# Mutating a minibinder against a mycobacterial AIG2-like protein

The binder covers a surface where a helix of the target lies beside strands and loops. The helix offers mostly nonpolar side chains with a glutamate among them, while the strands offer a serine, another glutamate and backbone groups available for hydrogen bonding. The target is a gamma-glutamylcyclotransferase AIG2-like domain-containing protein from Mycobacteriaceae, or possibly one domain of it.

Target sequence: MLHPYFAYGSNLCVTQMARRCPGAVAPRPARLDGHSWLINQRGVATVEPLGASQVHGVLWQVTDQDLAALDSAEGVPVRYRRERLTVHTAGGPEPAWIYIDHRVQPGPPRPGYLERILAGALHHQLPHPWVEFLRLWAG

Starting design, a 73-residue minibinder: MSEDDFNFTEEDAEMILTTYLQLARYGDRTEKFKKYLRRLGFSEEEVEALGDMYREGSAREFLERWLRRRRRR

Predicted structure:
Amino acid sequence: MLHPYFAYGSNLCVTQMARRCPGAVAPRPARLDGHSWLINQRGVATVEPLGASQVHGVLWQVTDQDLAALDSAEGVPVRYRRERLTVHTAGGPEPAWIYIDHRVQPGPPRPGYLERILAGALHHQLPHPWVEFLRLWAG
Amino acid sequence: MSEDDFNFTEEDAEMILTTYLQLARYGDRTEKFKKYLRRLGFSEEEVEALGDMYREGSAREFLERWLRRRRRR
């Protein structure tokens, strides 16, 4: 059984996703409404509610084993928590799993982290204004 | 792909309008917002004018006209 999983951070990187989630397939551009994107005080990406804002990312289809691997890689429940939110694709709204770190004070990205996000955003052809917004976090 | 052939959508206007809110939420980002606009192809005159248009409520109309102009190229 496949589960929709919305990635907005380093799991945009195709090489990283292939290593973490060998069963992941069918990546599609997707949008999380009502949230803003930031690099937090741990130096990793997260999202928080902000009513006018949107977060762009990719909706993957992943296996049960992939979800277990993601929980481990994301340090659930201490670092990130896995939650379920609605995202939008060209096909309309879909529920999706998402990893959220509730620490939302901004900080610099960990070394190499933003580069993986940018590579993934470009590979998946996310909107140009979104890519340029992400670049602002490079310091 | 070249910058002249860049495909802007109406959703792009929404993203530009909300980027200011996101940057303002996380501290003084005025210079970063100006850098962002320049990277999207706004002129220095357009960058300075957009702040006033946002406060007056006309920024969406301006952005939509600007994006249509870029798409016709």

Helix 1 of the binder runs from M15, against target P129, to R25 and Y26, beside target E48. Helix 2 lays Y36, R39 and L40 on the target helix. Residues belong to the binder unless labeled as the target's, and each candidate is compared with the working design, the best one so far. All structures and binding effects are computed, so experiments might show something different.

## Y36→H

Y36→H is predicted to impair binding. On helix 2, Y36 rests against target P129, E132, F133 and L136, and with histidine there the binder has no reliable placement. A smaller, more polar ring probably covers this largely nonpolar patch less well.

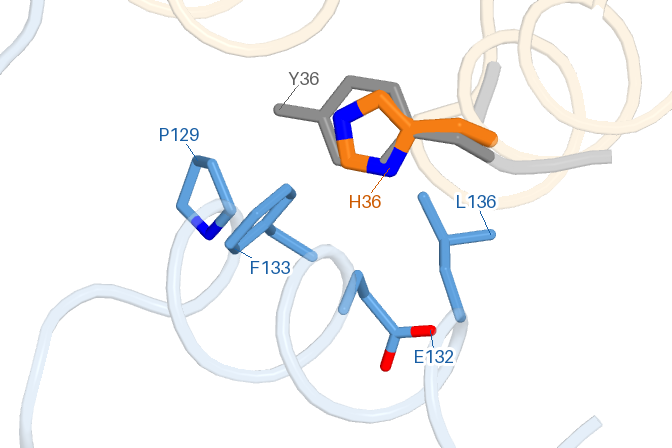
Y36→H, with the old side chain in gray, the new in orange, and target P129, E132, F133 and L136 in blue. Throughout, dashed lines are the polar contacts of just the one model drawn; the discussion ignores those that don't recur across predictions.

## D12→W

The calculation disfavors D12→W. D12, on helix 1, touches target P129. Although aromatic rings often stack well on proline, this candidate's pose is uncertain, and tryptophan may be too bulky here.

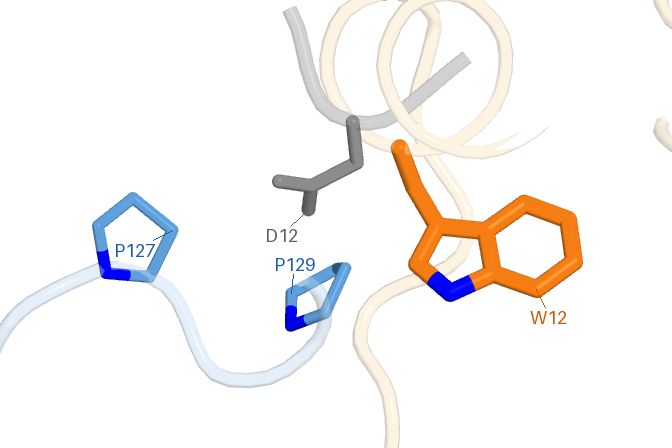
D12→W near target P127 and P129.

## E14→A + Q22→L + R25→M

Together, these helix 1 mutations are predicted to impair binding. E14 only grazes the target, but Q22 hydrogen bonds to the backbone of target W37, and R25 forms a salt bridge with target E48. Nonpolar side chains can supply neither interaction, which may be why no dependable complex emerges.

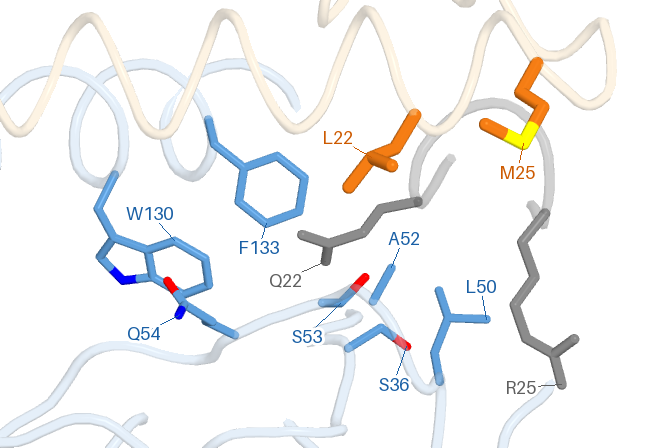
Q22→L and R25→M laid onto the earlier design's pose, near target S36, L50, S53 and F133.

## F8→H

F8→H leaves predicted binding about the same. The loop residue F8 leans on target H128, whereas histidine makes no lasting contact; elsewhere, M15 picks up target W130. The loop contact seems either dispensable or offset by that gain. The working design keeps F8.

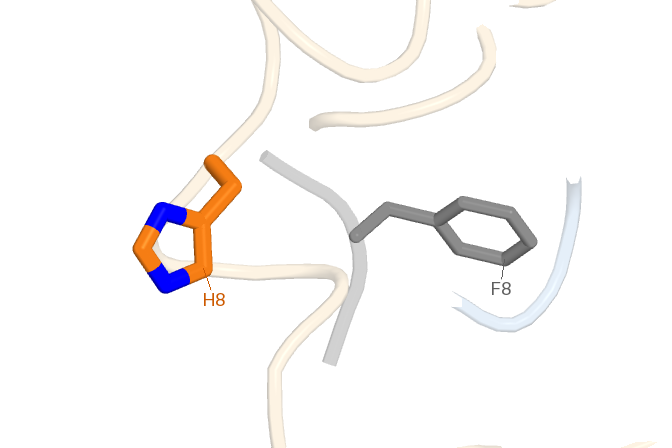
F8→H, with the old binder laid onto the new pose and no target residue near enough to draw.

## F6→M + L21→F + Q22→L

This candidate is strongly disfavored by the calculation. F6 has no steady partner, and L21 just brushes target L50 and A52. Q22 is more involved, nestling among target S36, S53 and F133, so leucine there is a plausible cause. Without a trustworthy new pose, crowding by F21 also remains possible.

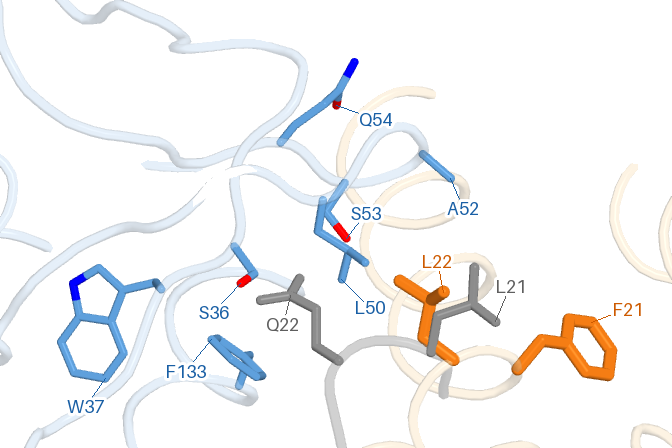
Q22→L and L21→F on the earlier design's pose, with target S36, W37, L50, A52 and F133.

## F6→L + E14→H + R39→K

These mutations are predicted to impair binding severely. F6 and E14 contribute little direct contact, while R39 on helix 2 lies against target E132. Lysine keeps the positive charge, yet the binder cannot be placed with confidence. The old contacts do not explain so large a loss.

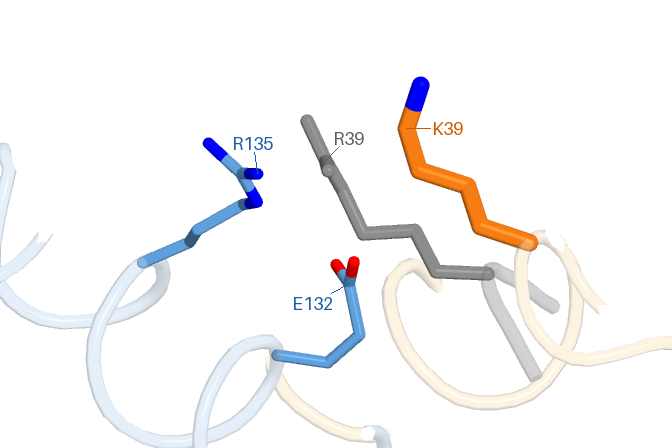
R39→K on the earlier design's pose, beside target E132 and R135.

## L23→T + R25→Q + K32→R

The calculation heavily disfavors this combination. L23 meets target L136, which K32 touches lightly, and R25 pairs with target E48. The new arrangement is unresolved, but threonine offers less nonpolar surface and glutamine has no charge, so either could contribute.

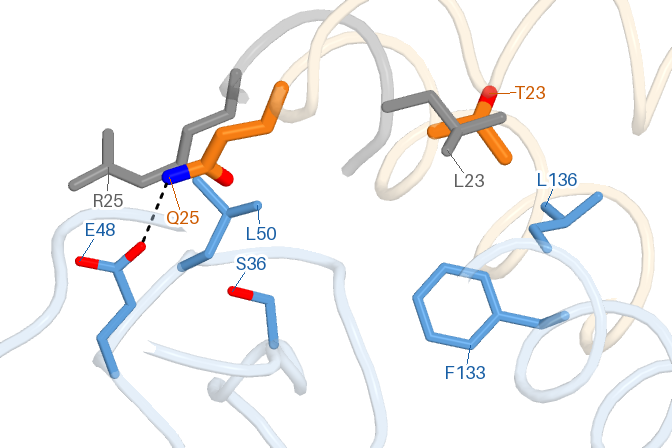
R25→Q and L23→T with target E48, L50, F133 and L136.

## T18→S

T18→S is predicted to improve binding. On helix 1, T18 sits against target A52 and S53. Serine keeps the contact with target S53 and hydrogen bonds to the backbone of target Q54, perhaps because losing the methyl group lets the hydroxyl approach more closely.

Elsewhere, M15 gains contact with target W130 and R25 settles against target E48, while Y26 loses its hydrogen bonds to target S36 and E48. This candidate becomes the working design.

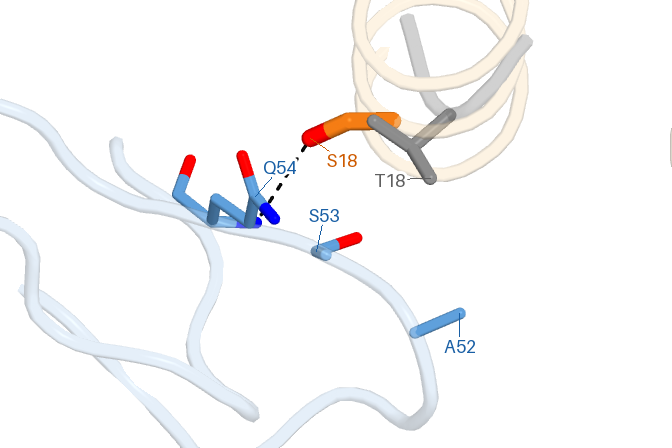
T18→S beside target A52, S53 and Q54.

## R25→L

R25→L is strongly disfavored by the calculation. In the working design, R25 hydrogen bonds to target S36, forms a salt bridge with target E48 and lies along target L50. Leucine could imitate only the nonpolar contact and yields no convincing pose, suggesting that the charged tip matters.

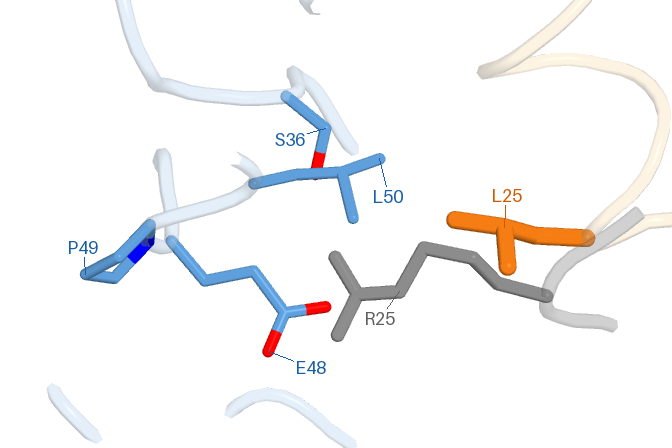
R25→L with target S36, E48 and L50.

## R25→D + Y26→R + R39→E

This set is predicted to impair binding greatly. R25 and R39 form salt bridges with target E48 and E132, respectively, and Y26 rests on target P106 and W137. No clear binding mode remains. Acids facing both glutamates would probably be repelled, and arginine brings charge to a nonpolar site.

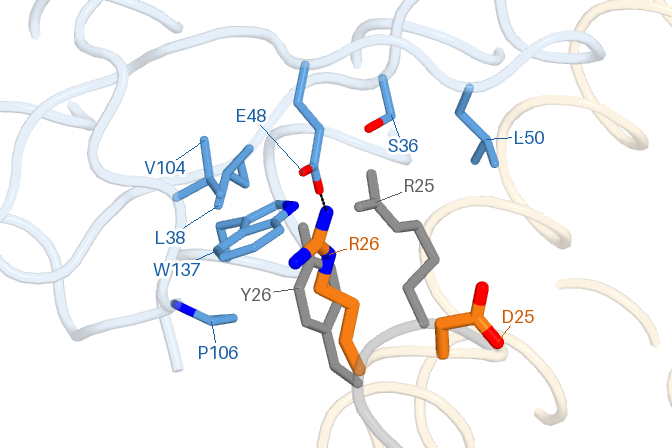
Y26→R and R25→D near target S36, L38, E48, P106 and W137.

## S18→L

The calculation disfavors S18→L by a wide margin. Leucine lacks the hydroxyl that S18 offers to the backbone of target Q54, and its bulk probably fits poorly against target S53. The candidate finds no reliable position on the target.

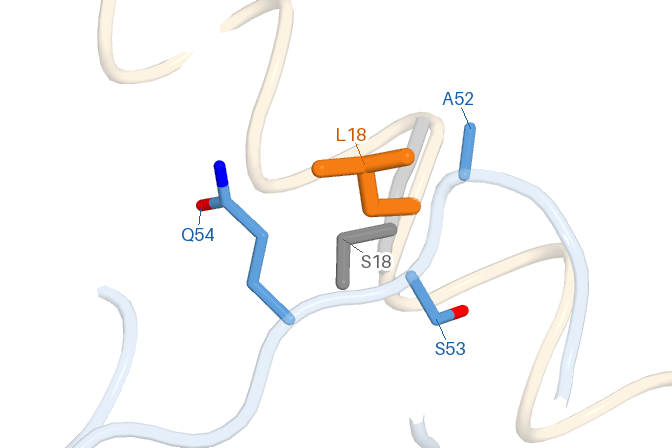
S18→L next to target A52, S53 and Q54.

## Y26→M + K32→H + Y36→F

This candidate is predicted to impair binding. M26 loses the tyrosine's contacts with target P106 and W137. H32 merely skims target L136, whose backbone accepts a hydrogen bond from K32. Packing by L23 and R25 also falls away.

F36 retains the same partners as Y36, so the cost more likely arises at position 26 or 32, though neither is tested alone.

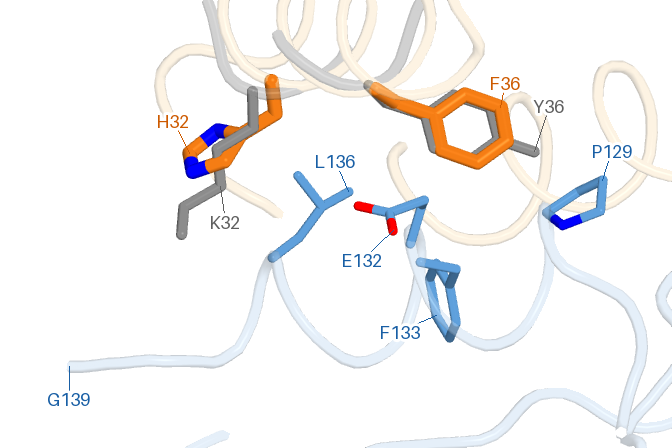
Y36→F and K32→H with target P129, E132, F133 and L136.

## R25→G

R25→G is predicted to impair binding sharply. Glycine removes the side chain that reaches target S36, E48 and L50, and the pose becomes uncertain. It may also loosen helix 1, although the leucine result suggests that losing the polar interactions is costly enough.

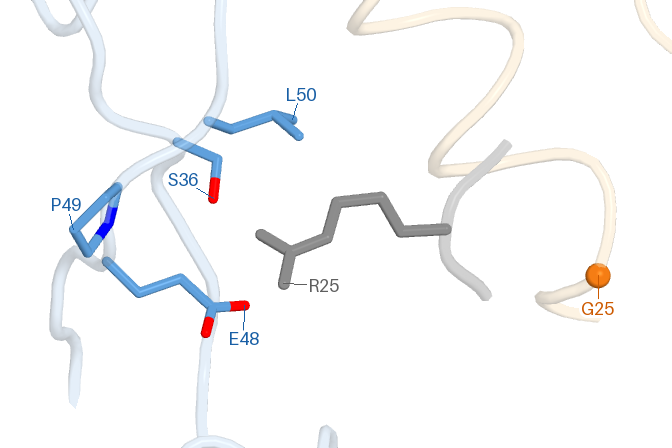
R25→G on the earlier design's pose, near target S36, E48 and L50.

## M15→T

M15→T is disfavored by the calculation. M15 fits against target H56, P129 and W130; threonine hydrogen bonds to the histidine and still touches the others. D12, I16 and L23 gain contacts, but K32 loses its hydrogen bond to target L136. These mixed changes give no clear explanation, though the longer methionine may fill the site better.

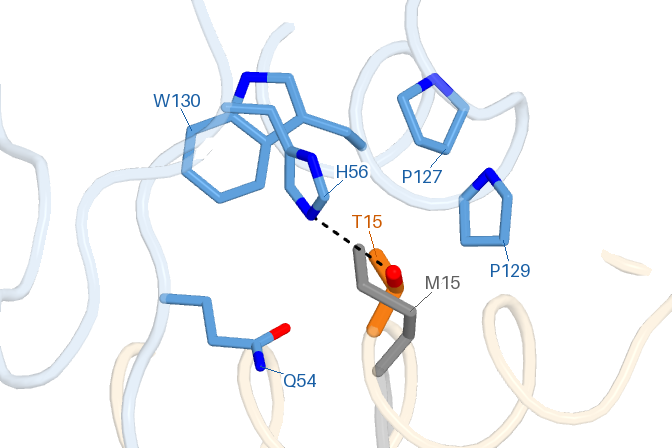
M15→T among target H56, P127, P129 and W130.

## S18→Y + R25→K + R39→Y

The calculation strongly disfavors these mutations. Lysine preserves the charge facing target E48, but Y39 cannot form a salt bridge with target E132, and Y18 puts a large ring where serine meets the backbone of target Q54. No dependable pose results. Crowding at position 18 would agree with S18→L, but is not isolated here.

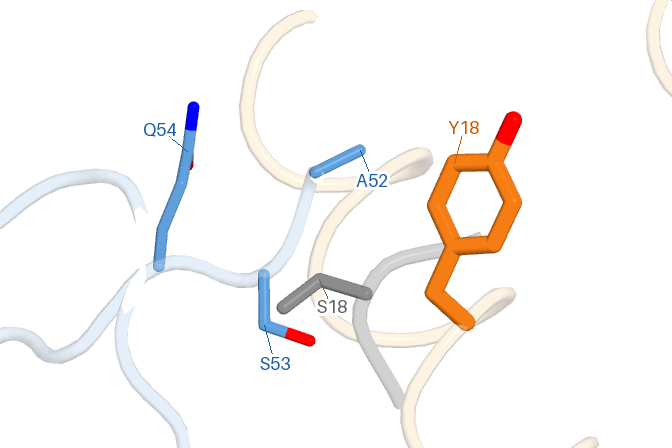
S18→Y on the earlier design's pose, beside target A52, S53 and Q54.

## L21→M + R25→I + Y26→F

This combination is predicted to impair binding substantially. L21 touches target A52 and Y26 touches target P106 and W137, and both receive chemically similar replacements. The new contacts cannot be read reliably, but losing the salt bridge from R25 to target E48 is the likeliest cause, as with R25→L.

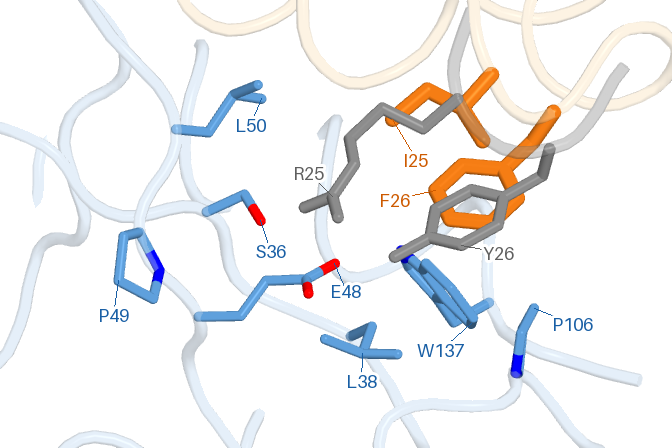
Y26→F and R25→I with target L38, E48, L50, P106 and W137.

## M15→F + Q22→L + R25→Y

These changes are heavily disfavored by the calculation. Q22 hydrogen bonds to the backbone of target W37 and Q54, which a leucine side chain cannot do. Tyrosine removes the charge facing target E48, and phenylalanine brings a rigid ring toward target P129. Any of these could account for the poorly defined complex.

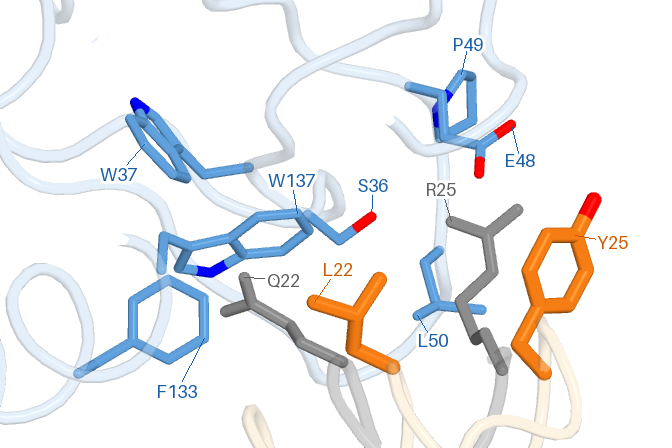
Q22→L and R25→Y near target S36, W37, E48 and F133.

## Q22→T + R25→K + Y26→F

This candidate is favored by the calculation and becomes the working design. T22 stays against target S36 and F133 but gives up the glutamine's backbone hydrogen bonds. K25 preserves the hydrogen bond to target S36, the salt bridge with target E48 and the contact with target L50. F26 reaches target L38 as well as target P106 and W137. Nearby, L21 gains target L50 while L23 loses target L136.

Better nonpolar packing around a preserved salt bridge may explain the gain, but no single mutation can be credited.

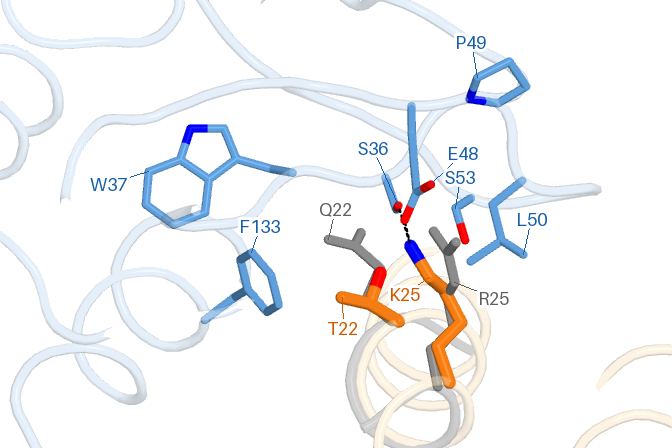
Q22→T and R25→K with target S36, W37, E48, L50 and F133.

## T19→W

T19→W is predicted to impair binding severely. T19, on helix 1, lies against target F133 in the middle of the interface. There is probably too little room for tryptophan, and the candidate has no well-defined pose.

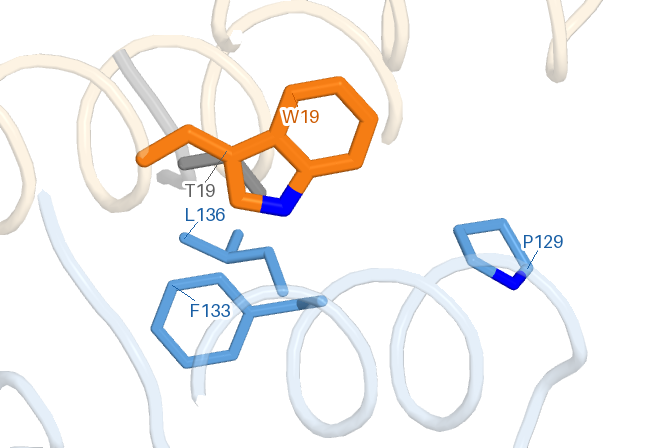
T19→W beside target P129, F133 and L136.

## T18→S + Q22→T + R25→K + Y26→F

The best design overall carries these mutations. The calculation strongly favors it over the starting design, and its interface is predicted with confidence.

Final sequence: MSEDDFNFTEEDAEMILSTYLTLAKFGDRTEKFKKYLRRLGFSEEEVEALGDMYREGSAREFLERWLRRRRRR

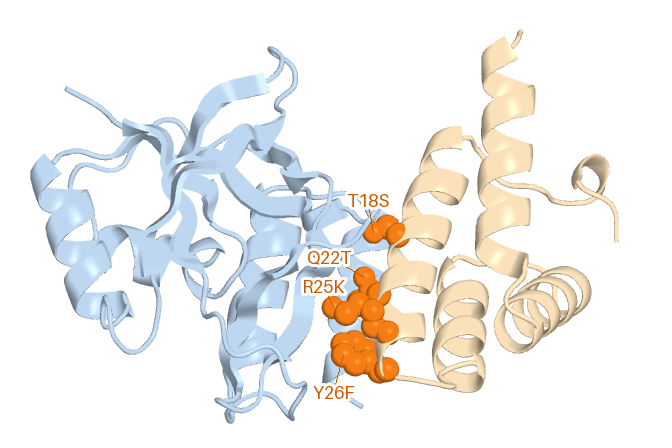
The final complex, with the target in pale blue, the binder in pale orange and side chains that differ from the start as orange spheres.

## What this target wants from a binder

On helix 1, the predictions favor a long, positively charged side chain at position 25, arginine or lysine, reaching target E48 and S36. They favor a small hydroxyl residue at 18, with serine bonding to the backbone of target Q54. Around these polar contacts, methionine is preferred to threonine at 15, compact threonines at 19 and 22 fit against target F133, and an aromatic ring at 26 covers target L38, P106 and W137. Support for T22, K25 and F26 comes only from their combination.

On helix 2, the favored designs keep Y36 on the nonpolar face of the target helix, R39 and L40 against target E132, and K32 bonded to the backbone of target L136.

The predictions argue against bulky residues at 18 and 19, tryptophan at 12, histidine at 36 and removing the positive charge at 25. Every candidate with leucine at 22 is also disfavored, although that mutation never appears alone.